Engineer: The target is a SIS domain-containing protein from Catenibacterium.

Target sequence: MEHIKSNDYLDRLKKAADLIKGADSFQILGLGVCRDIAKYTARRFCRAGFYCYGIDDVNYPILEVPEGTHSVILIIYNDFYQKVIFDQINRYKSKNYTIIMISLAHIGKFSQLCDLTIYASNGIMKVGQVESGVPMLYTLEKLTDEVIK

Starting nanobody, with both chains numbered sequentially: EVQLLESGGGLVQPGGSLRLSCAASGRTSSLLSMGWFRQAPGKGREFVATIKLYSDSTYYGDSVKGRFTISRDNSKNTAYLQMNSLRAEDTAVYYCAAPRYPSTPIDSEEGYHYWGQGTQVTVSS

In silico complex, binder last:
Amino acid sequence: MEHIKSNDYLDRLKKAADLIKGADSFQILGLGVCRDIAKYTARRFCRAGFYCYGIDDVNYPILEVPEGTHSVILIIYNDFYQKVIFDQINRYKSKNYTIIMISLAHIGKFSQLCDLTIYASNGIMKVGQVESGVPMLYTLEKLTDEVIK
Amino acid sequence: EVQLLESGGGLVQPGGSLRLSCAASGRTSSLLSMGWFRQAPGKGREFVATIKLYSDSTYYGDSVKGRFTISRDNSKNTAYLQMNSLRAEDTAVYYCAAPRYPSTPIDSEEGYHYWGQGTQVTVSS
């Protein structure tokens, strides 16, 4: 199991940032608790002058961009809503989006569908009996810093 | 614009091993996968293997599955093809390839835009 603070983790974050900086369209998707994290992150990007659409409704049509543009979707995943996440990945792949996933959980079959994967932690961190969003927030803030710098 | 440069080809006896390297240069910031095709004399290009550099997925053609292993070193923008248990039928020019777009067919040459010049692998007793 790769260590989350390894050179591989940092290299993947830098690659993700390069893809986002080169994108003509950048969106972020999370479900459940990850929805709130995704919207918070999208707002942080926008406040820094880097437009990011935080997806509210998975049933809305995917935003079309002109031919020859580069589109990126960042999916943040915590082992919940697997069916919906799977369906959304396939919808975005059909539109030639680059698929980046940051996960609190083992990605499994999603690795075949994603272009870039990053584990936010080596395991589930808990505060009391409740799963923590801190590892995901930490990773997203490091990613934001790489994009902005 | 991505440039691909293969190395590591040569002459080997049946049952032997070779390791091919493909170094990528140029605009590699959008590079997300690298693969190998091969072309024997008088034949079309055959899919050998592809790796998604940042999701760790690997794909192999049926004729090489179990004998060949594709890997990568992202710090060097390089993919490797370890070829074990080589057979006379593996004799071919091996081409490194990379797609321009992320949703490219992985086992068809139509999905690959950037190509190296090729390196000769000859398996002969």

Analyst: Every structure and binding outcome here comes from computation rather than measurement.

Engineer: In the binder's CDR2, S55 hydrogen-bonds to the backbone of target S111 and C114, and D56 forms a salt bridge with target R12. What does S55Q+D56G do?

Analyst: The variant is predicted to bind far more weakly, with no reliable placement on the target. Glutamine may be too long for serine's hydrogen bonds, and glycine cannot form a salt bridge, but their effects aren't separated.

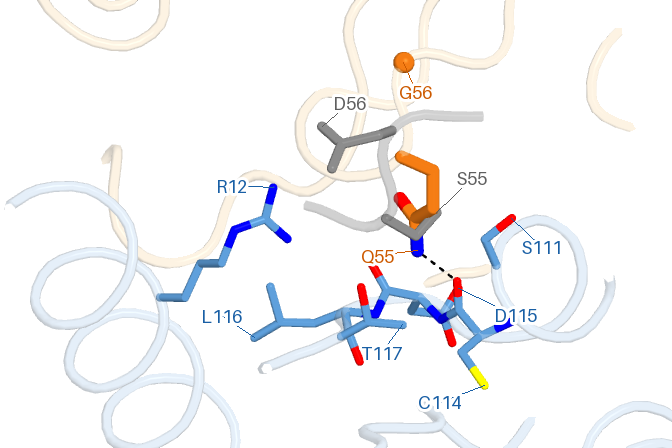
S55Q+D56G near target R12, S111 and C114, with old side chains gray, new ones orange and target residues blue. Here and below, any dashes link polar atoms that lie close in one sampled model; the text follows the consensus of the predictions, so the two can differ.

Engineer: And S55D alone, replacing that hydrogen-bonding serine while keeping D56?

Analyst: Predicted binding is greatly reduced, and no dependable complex emerges. Serine's hydroxyl can donate a hydrogen bond to a backbone carbonyl, whereas charged aspartate cannot, which may explain the loss.

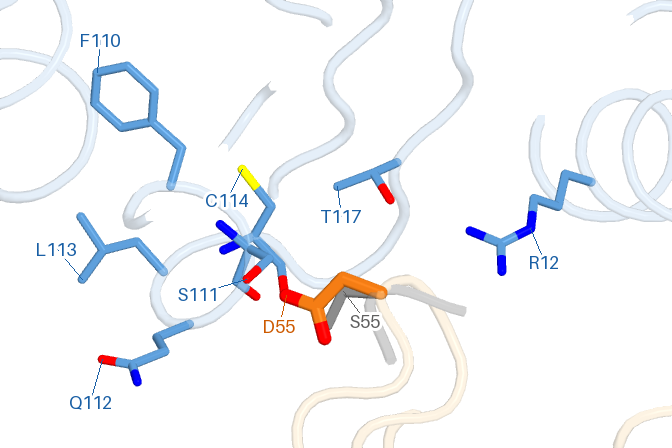
S55D, overlaid on the earlier design's pose, near target S111, Q112 and C114.

Engineer: Binder L32 in CDR1 rests against target L19 and D115, and P102 in CDR3 against target T98. How does L32Y+P102G fare?

Analyst: It is a far poorer predicted binder, whose position on the target is uncertain. Tyrosine could crowd the leucine's space, or glycine could loosen a loop that proline stiffens.

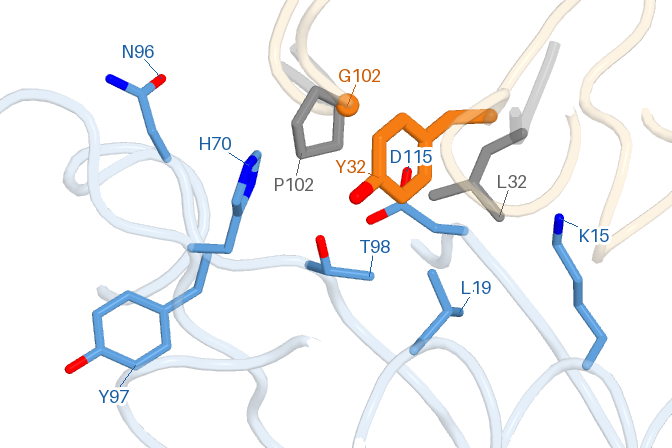
L32Y+P102G, overlaid on the earlier pose, near target L19, T98 and D115.

Engineer: Binder Y54 lies against target K15 and L116, while its backbone hydrogen-bonds to R12 and T117. What about Y54F+S55D, which also replaces the serine bonded to target S111 and C114?

Analyst: The pair is predicted to be very damaging, leaving no trustworthy contacts to inspect. S55D already does that alone, so this says little about the tyrosine's hydroxyl.

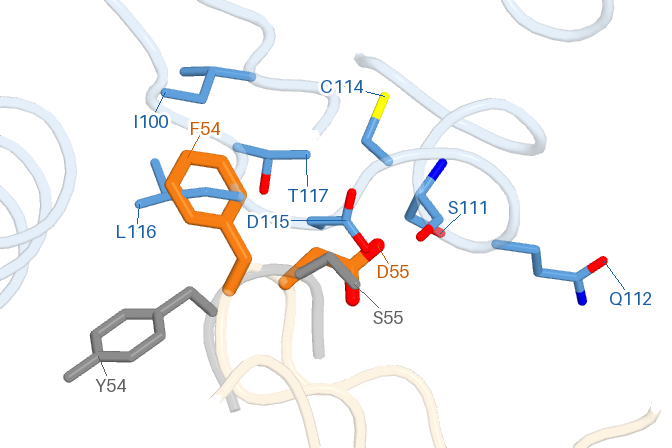
Y54F+S55D, overlaid on the earlier pose, near target S111, C114, L116 and T117.

Engineer: T28E+Y54Q changes that same tyrosine and CDR1's T28, whose backbone hydrogen-bonds to target K15. What happens?

Analyst: This variant is predicted to bind much worse and finds no convincing placement. Losing the ring against target K15 and L116 is a plausible cause, though the glutamate may contribute. The starting design remains the incumbent.

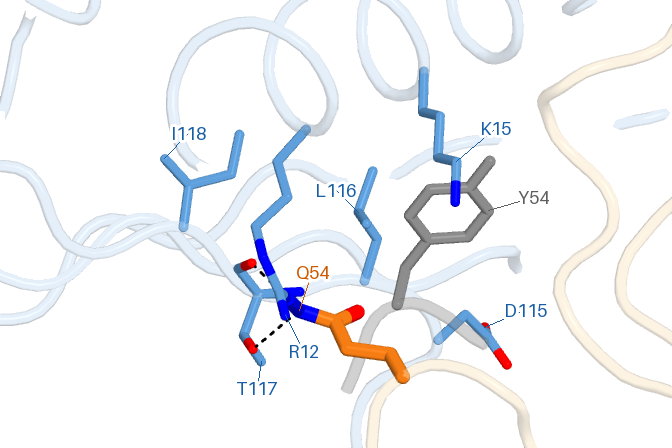
Y54Q with target R12, K15, L116 and T117.

Engineer: Binder S29 also bonds to target K15 through its backbone, while Y101 in CDR3 has no consistent target contact. What comes of S29L+Y101K?

Analyst: Predicted binding is improved, and this becomes the incumbent. L29 keeps the backbone bond and settles against target D18 and L19, while K101 finds no steady partner. Binder S57 gains a hydrogen bond to target S111, and P102 reaches target Y97, although L31 loses its bond to target K15 and L32 leaves target L19. Leucine probably helps by covering nonpolar helix surface, but neither change is tested alone.

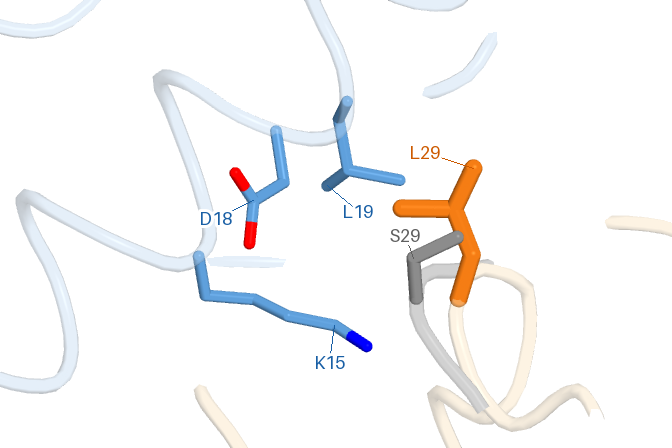
S29L with target K15, D18 and L19.

Engineer: On that incumbent, what does Y54H do to the binder, given that the tyrosine still lies along target K15 and L116?

Analyst: It is predicted to bind much more weakly, with no clear bound arrangement. Histidine is aromatic, but smaller and more polar, so it probably covers the leucine and the lysine's hydrocarbon stem poorly.

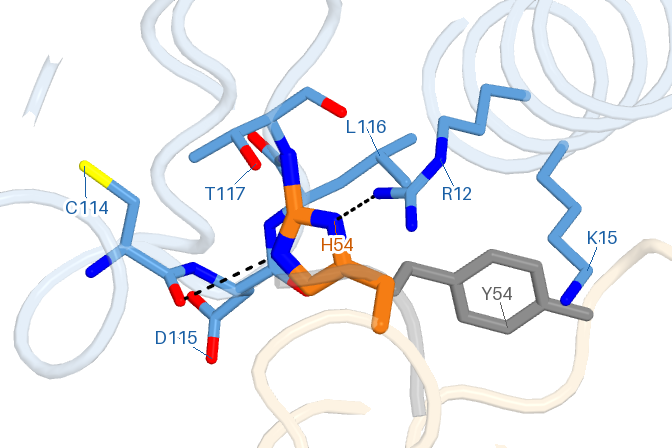
Y54H with target R12, K15, L116 and T117.

Engineer: Binder Y59 in CDR2 hydrogen-bonds to the backbone of target Q112. How about Y59H?

Analyst: Predicted binding is essentially unchanged, so the incumbent stays. H59 makes no lasting contact, and binder S57 loses its hydrogen bonds to target S111 and Q112. Those bonds may add little overall, perhaps because water can replace them.

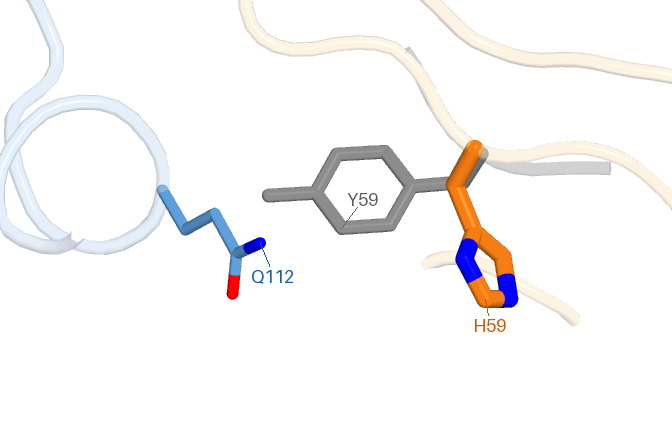
Y59H with target Q112.

Engineer: Binder L32 now touches target D115, and P102 sits against target N96, Y97 and T98. What is the result of L32G+P102N?

Analyst: It is predicted to be severely damaging, and the complex cannot be modelled with confidence. Glycine removes the leucine's packing surface, and asparagine gives up proline's rigid ring. Either could be responsible.

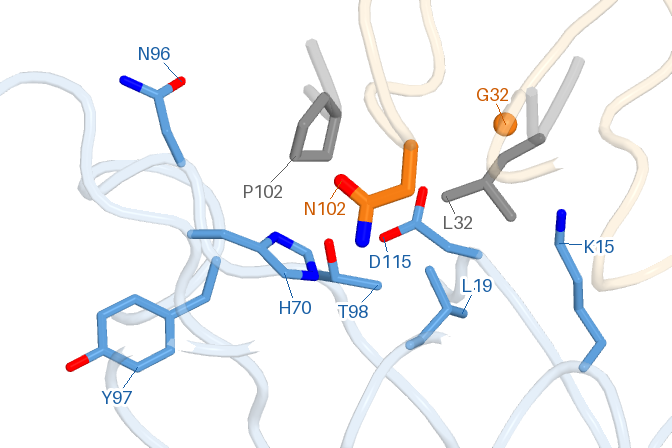
L32G+P102N, overlaid on the earlier pose, near target N96, Y97, T98 and D115.

Engineer: What about T28V, at the binder threonine whose backbone bonds to target K15?

Analyst: That makes a poorer predicted binder. V28 only grazes K15, and the hydrogen bond is gone. Binder L32 replaces L29 against target L19, and P102 loses target Y97. Valine resembles threonine in shape but lacks its hydroxyl, which may help position the loop. Even a backbone contact can depend on the side chain.

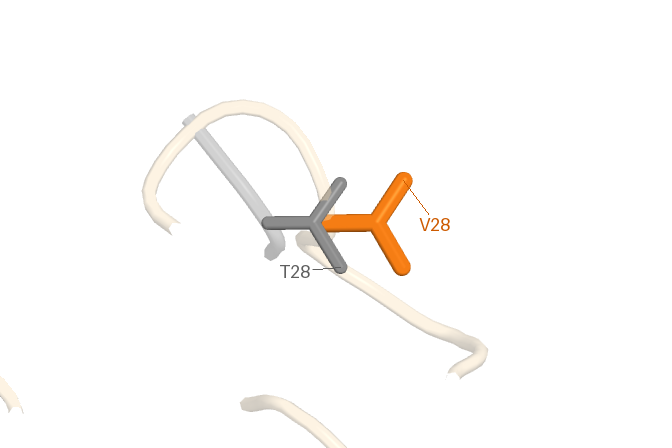
T28V, with no target residue close enough to be drawn.

Engineer: Y59F+P102E alters the binder tyrosine bonded to target Q112 and the proline against target N96, Y97 and T98. How does it compare?

Analyst: Predicted binding is reduced. F59 touches Q112 without the hydrogen bond, E102 lies against target D115, and binder L32 again takes over target L19 from L29. Repulsion between E102 and D115, along with the lost proline packing, is a likely cause, though Y59F may share the blame.

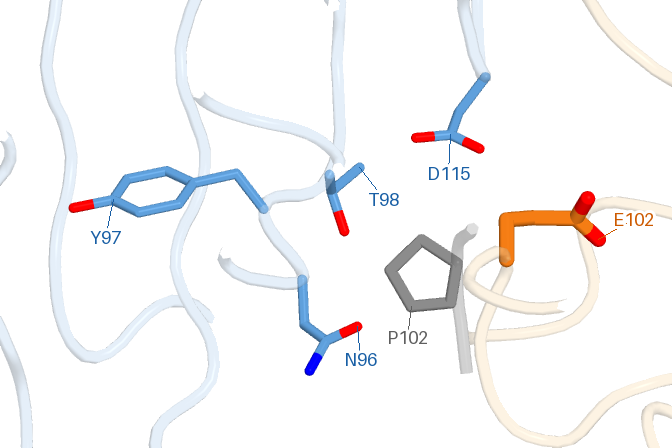
P102E with target N96, Y97, T98 and D115.

Engineer: Binder Y54 covers target K15 and L116, and S57 hydrogen-bonds to target S111 and Q112. What does Y54W+S57H give?

Analyst: The variant is predicted to bind more tightly, and both changes carry forward. W54 keeps the backbone bonds to target R12 and T117 and spreads across D11, R12, K15 and L116. H57 gives up the bonds to the target backbone but still hydrogen-bonds to S111 and leans on S111 and Q112. Binder K52 gains a salt bridge with target D115, and L32 regains target L19. The larger side chains plausibly bury more surface, though their shares are unknown.

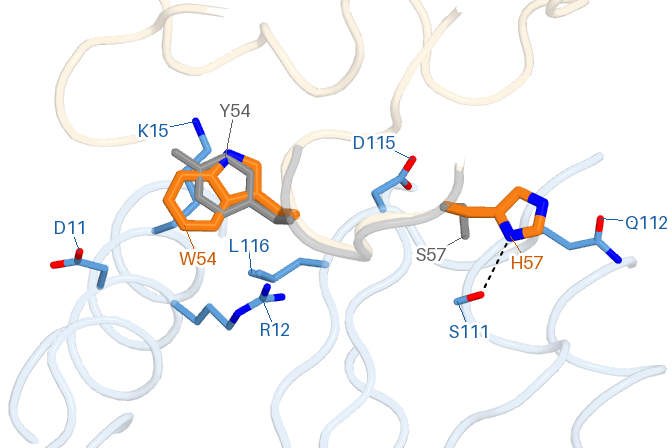
Y54W+S57H with target D11, R12, K15, S111, Q112 and L116.

Engineer: W54F+S55G replaces that tryptophan and the neighboring binder serine, still bonded to the backbone of target S111 and C114. Where does that land?

Analyst: It is predicted to bind far worse than the new incumbent, with no reliable docked structure. Phenylalanine offers less surface, while glycine removes the hydroxyl and adds flexibility. Both could unsettle CDR2.

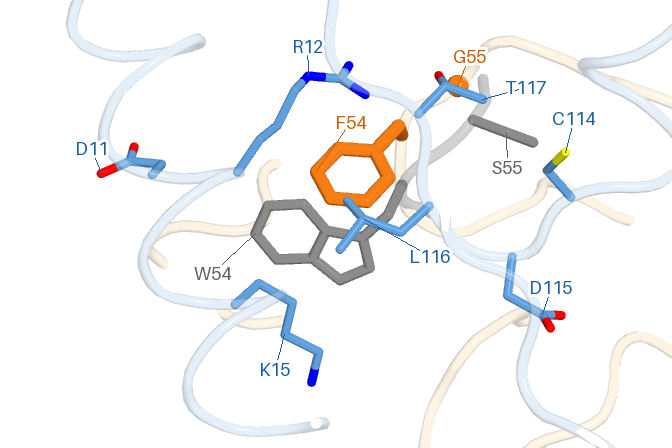
W54F+S55G, overlaid on the earlier pose, near target R12, K15, C114 and L116.

Engineer: In the incumbent, binder Y59 only brushes target Q112. What does Y59W do?

Analyst: The change is predicted to be advantageous and joins the incumbent. W59 rests against Q112, although binder K52 loses hydrogen bonds to the backbone of target Q112 and C114. The broader indole ring probably reaches surface that tyrosine hardly covers.

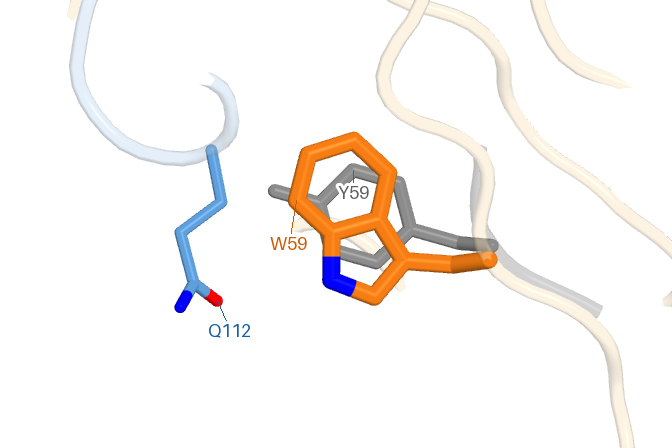
Y59W with target Q112.

Engineer: Binder D56 has its salt bridge to target R12, and K101 makes marginal contact with target N96. And D56E+K101P?

Analyst: This one is predicted to bind more weakly. E56 retains the salt bridge, P101 has no stable contact, and binder W54 adds a backbone bond to target T117. In CDR3, however, P102 loses target Y97 and S103 loses its bond to the backbone of target K93. A second consecutive proline may distort the loop, though the longer acid could also carry a cost.

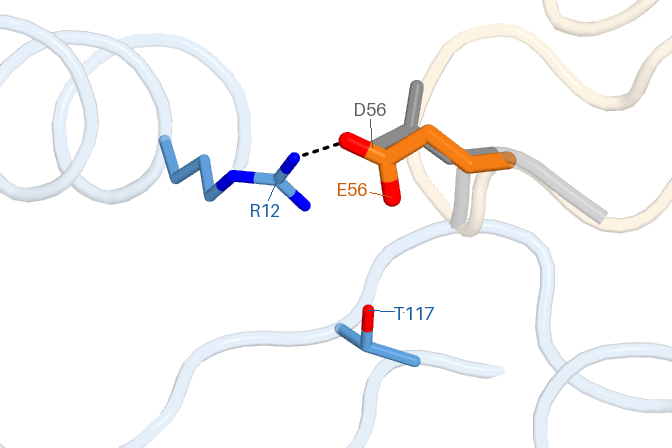
D56E with target R12 and T117.

Engineer: Binder H57 hydrogen-bonds to target S111 and contacts both S111 and Q112. What happens with H57F?

Analyst: It is predicted to be tolerated, about level with the incumbent, which stays. F57 keeps both packing contacts without the hydrogen bond. Binder K52 recovers its bonds to target Q112 and C114, while W59 loses contact with Q112. A ring may be enough here, or the gains and losses may cancel.

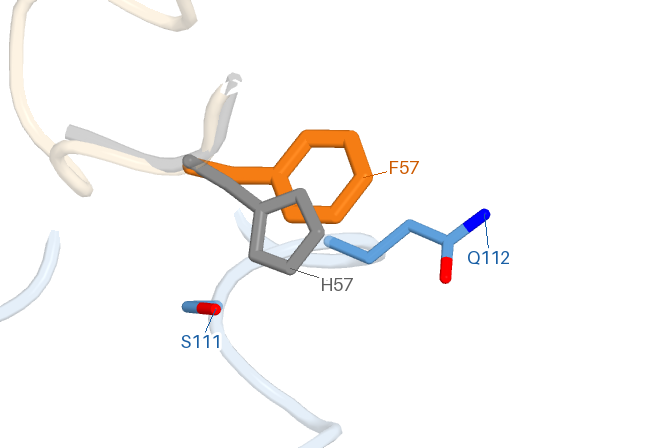
H57F with target S111 and Q112.

Engineer: Binder W54 spans target D11, R12, K15 and L116, while S103 bonds to the backbone of target K93 and touches K93 and N96. How does W54Q+S103Y do?

Analyst: Predicted binding is sharply reduced, and the binding mode is unresolved. Removing the large ring at 54 fits the earlier losses there, but a bulky tyrosine at 103 might also clash.

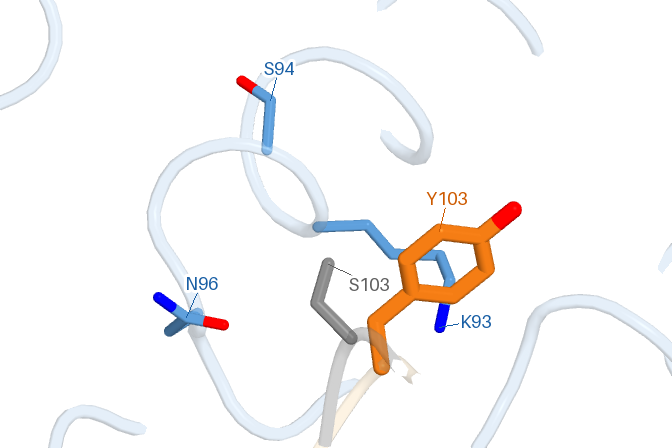
S103Y, overlaid on the earlier pose, near target K93, S94 and N96.

Engineer: Which design is best overall?

Analyst: The incumbent carrying S29L+Y54W+S57H+Y59W+Y101K. It is predicted to bind far better than the start, with a confidently modelled interface.

Its sequence: EVQLLESGGGLVQPGGSLRLSCAASGRTLSLLSMGWFRQAPGKGREFVATIKLWSDHTWYGDSVKGRFTISRDNSKNTAYLQMNSLRAEDTAVYYCAAPRKPSTPIDSEEGYHYWGQGTQVTVSS

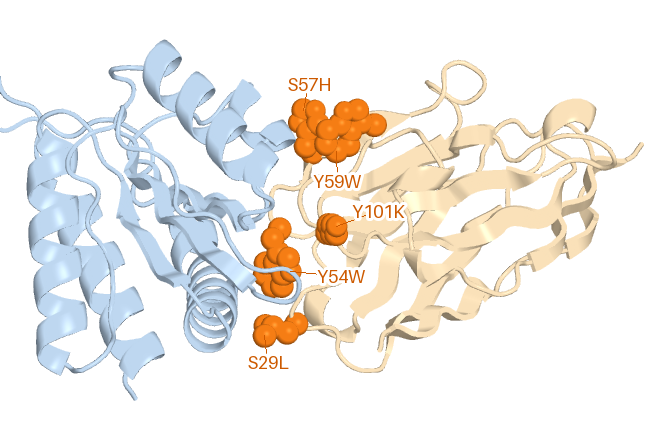
The whole final complex, with the target pale blue, the binder pale orange and side chains that differ from the start as orange spheres.

Engineer: What does this target want from a binder?

Analyst: The predictions favor an interface centered on CDR2. Binder position 54 suits a large aromatic, with tryptophan in the best design, covering target K15 and L116 while its backbone bonds to R12 and T117. Position 55 suits a small hydrogen-bond donor, serine, against the target backbone. Binder D56 and K52 complement the charges of target R12 and D115. Near target S111 and Q112, position 57 accepts histidine or phenylalanine, and 59 favors tryptophan.

In CDR1, the favored design keeps threonine at 28 and leucines at 29 and 32 around target L19. In CDR3, it keeps P102 against target N96, Y97 and T98, and S103 beside target K93.

The predictions argue most directly against histidine at 54, aspartate at 55 and valine at 28. Paired changes also suggest, less certainly, avoiding glutamine at 54, glycine at contact positions, proline at 101, and replacing L32 or P102, including with an acid beside target D115.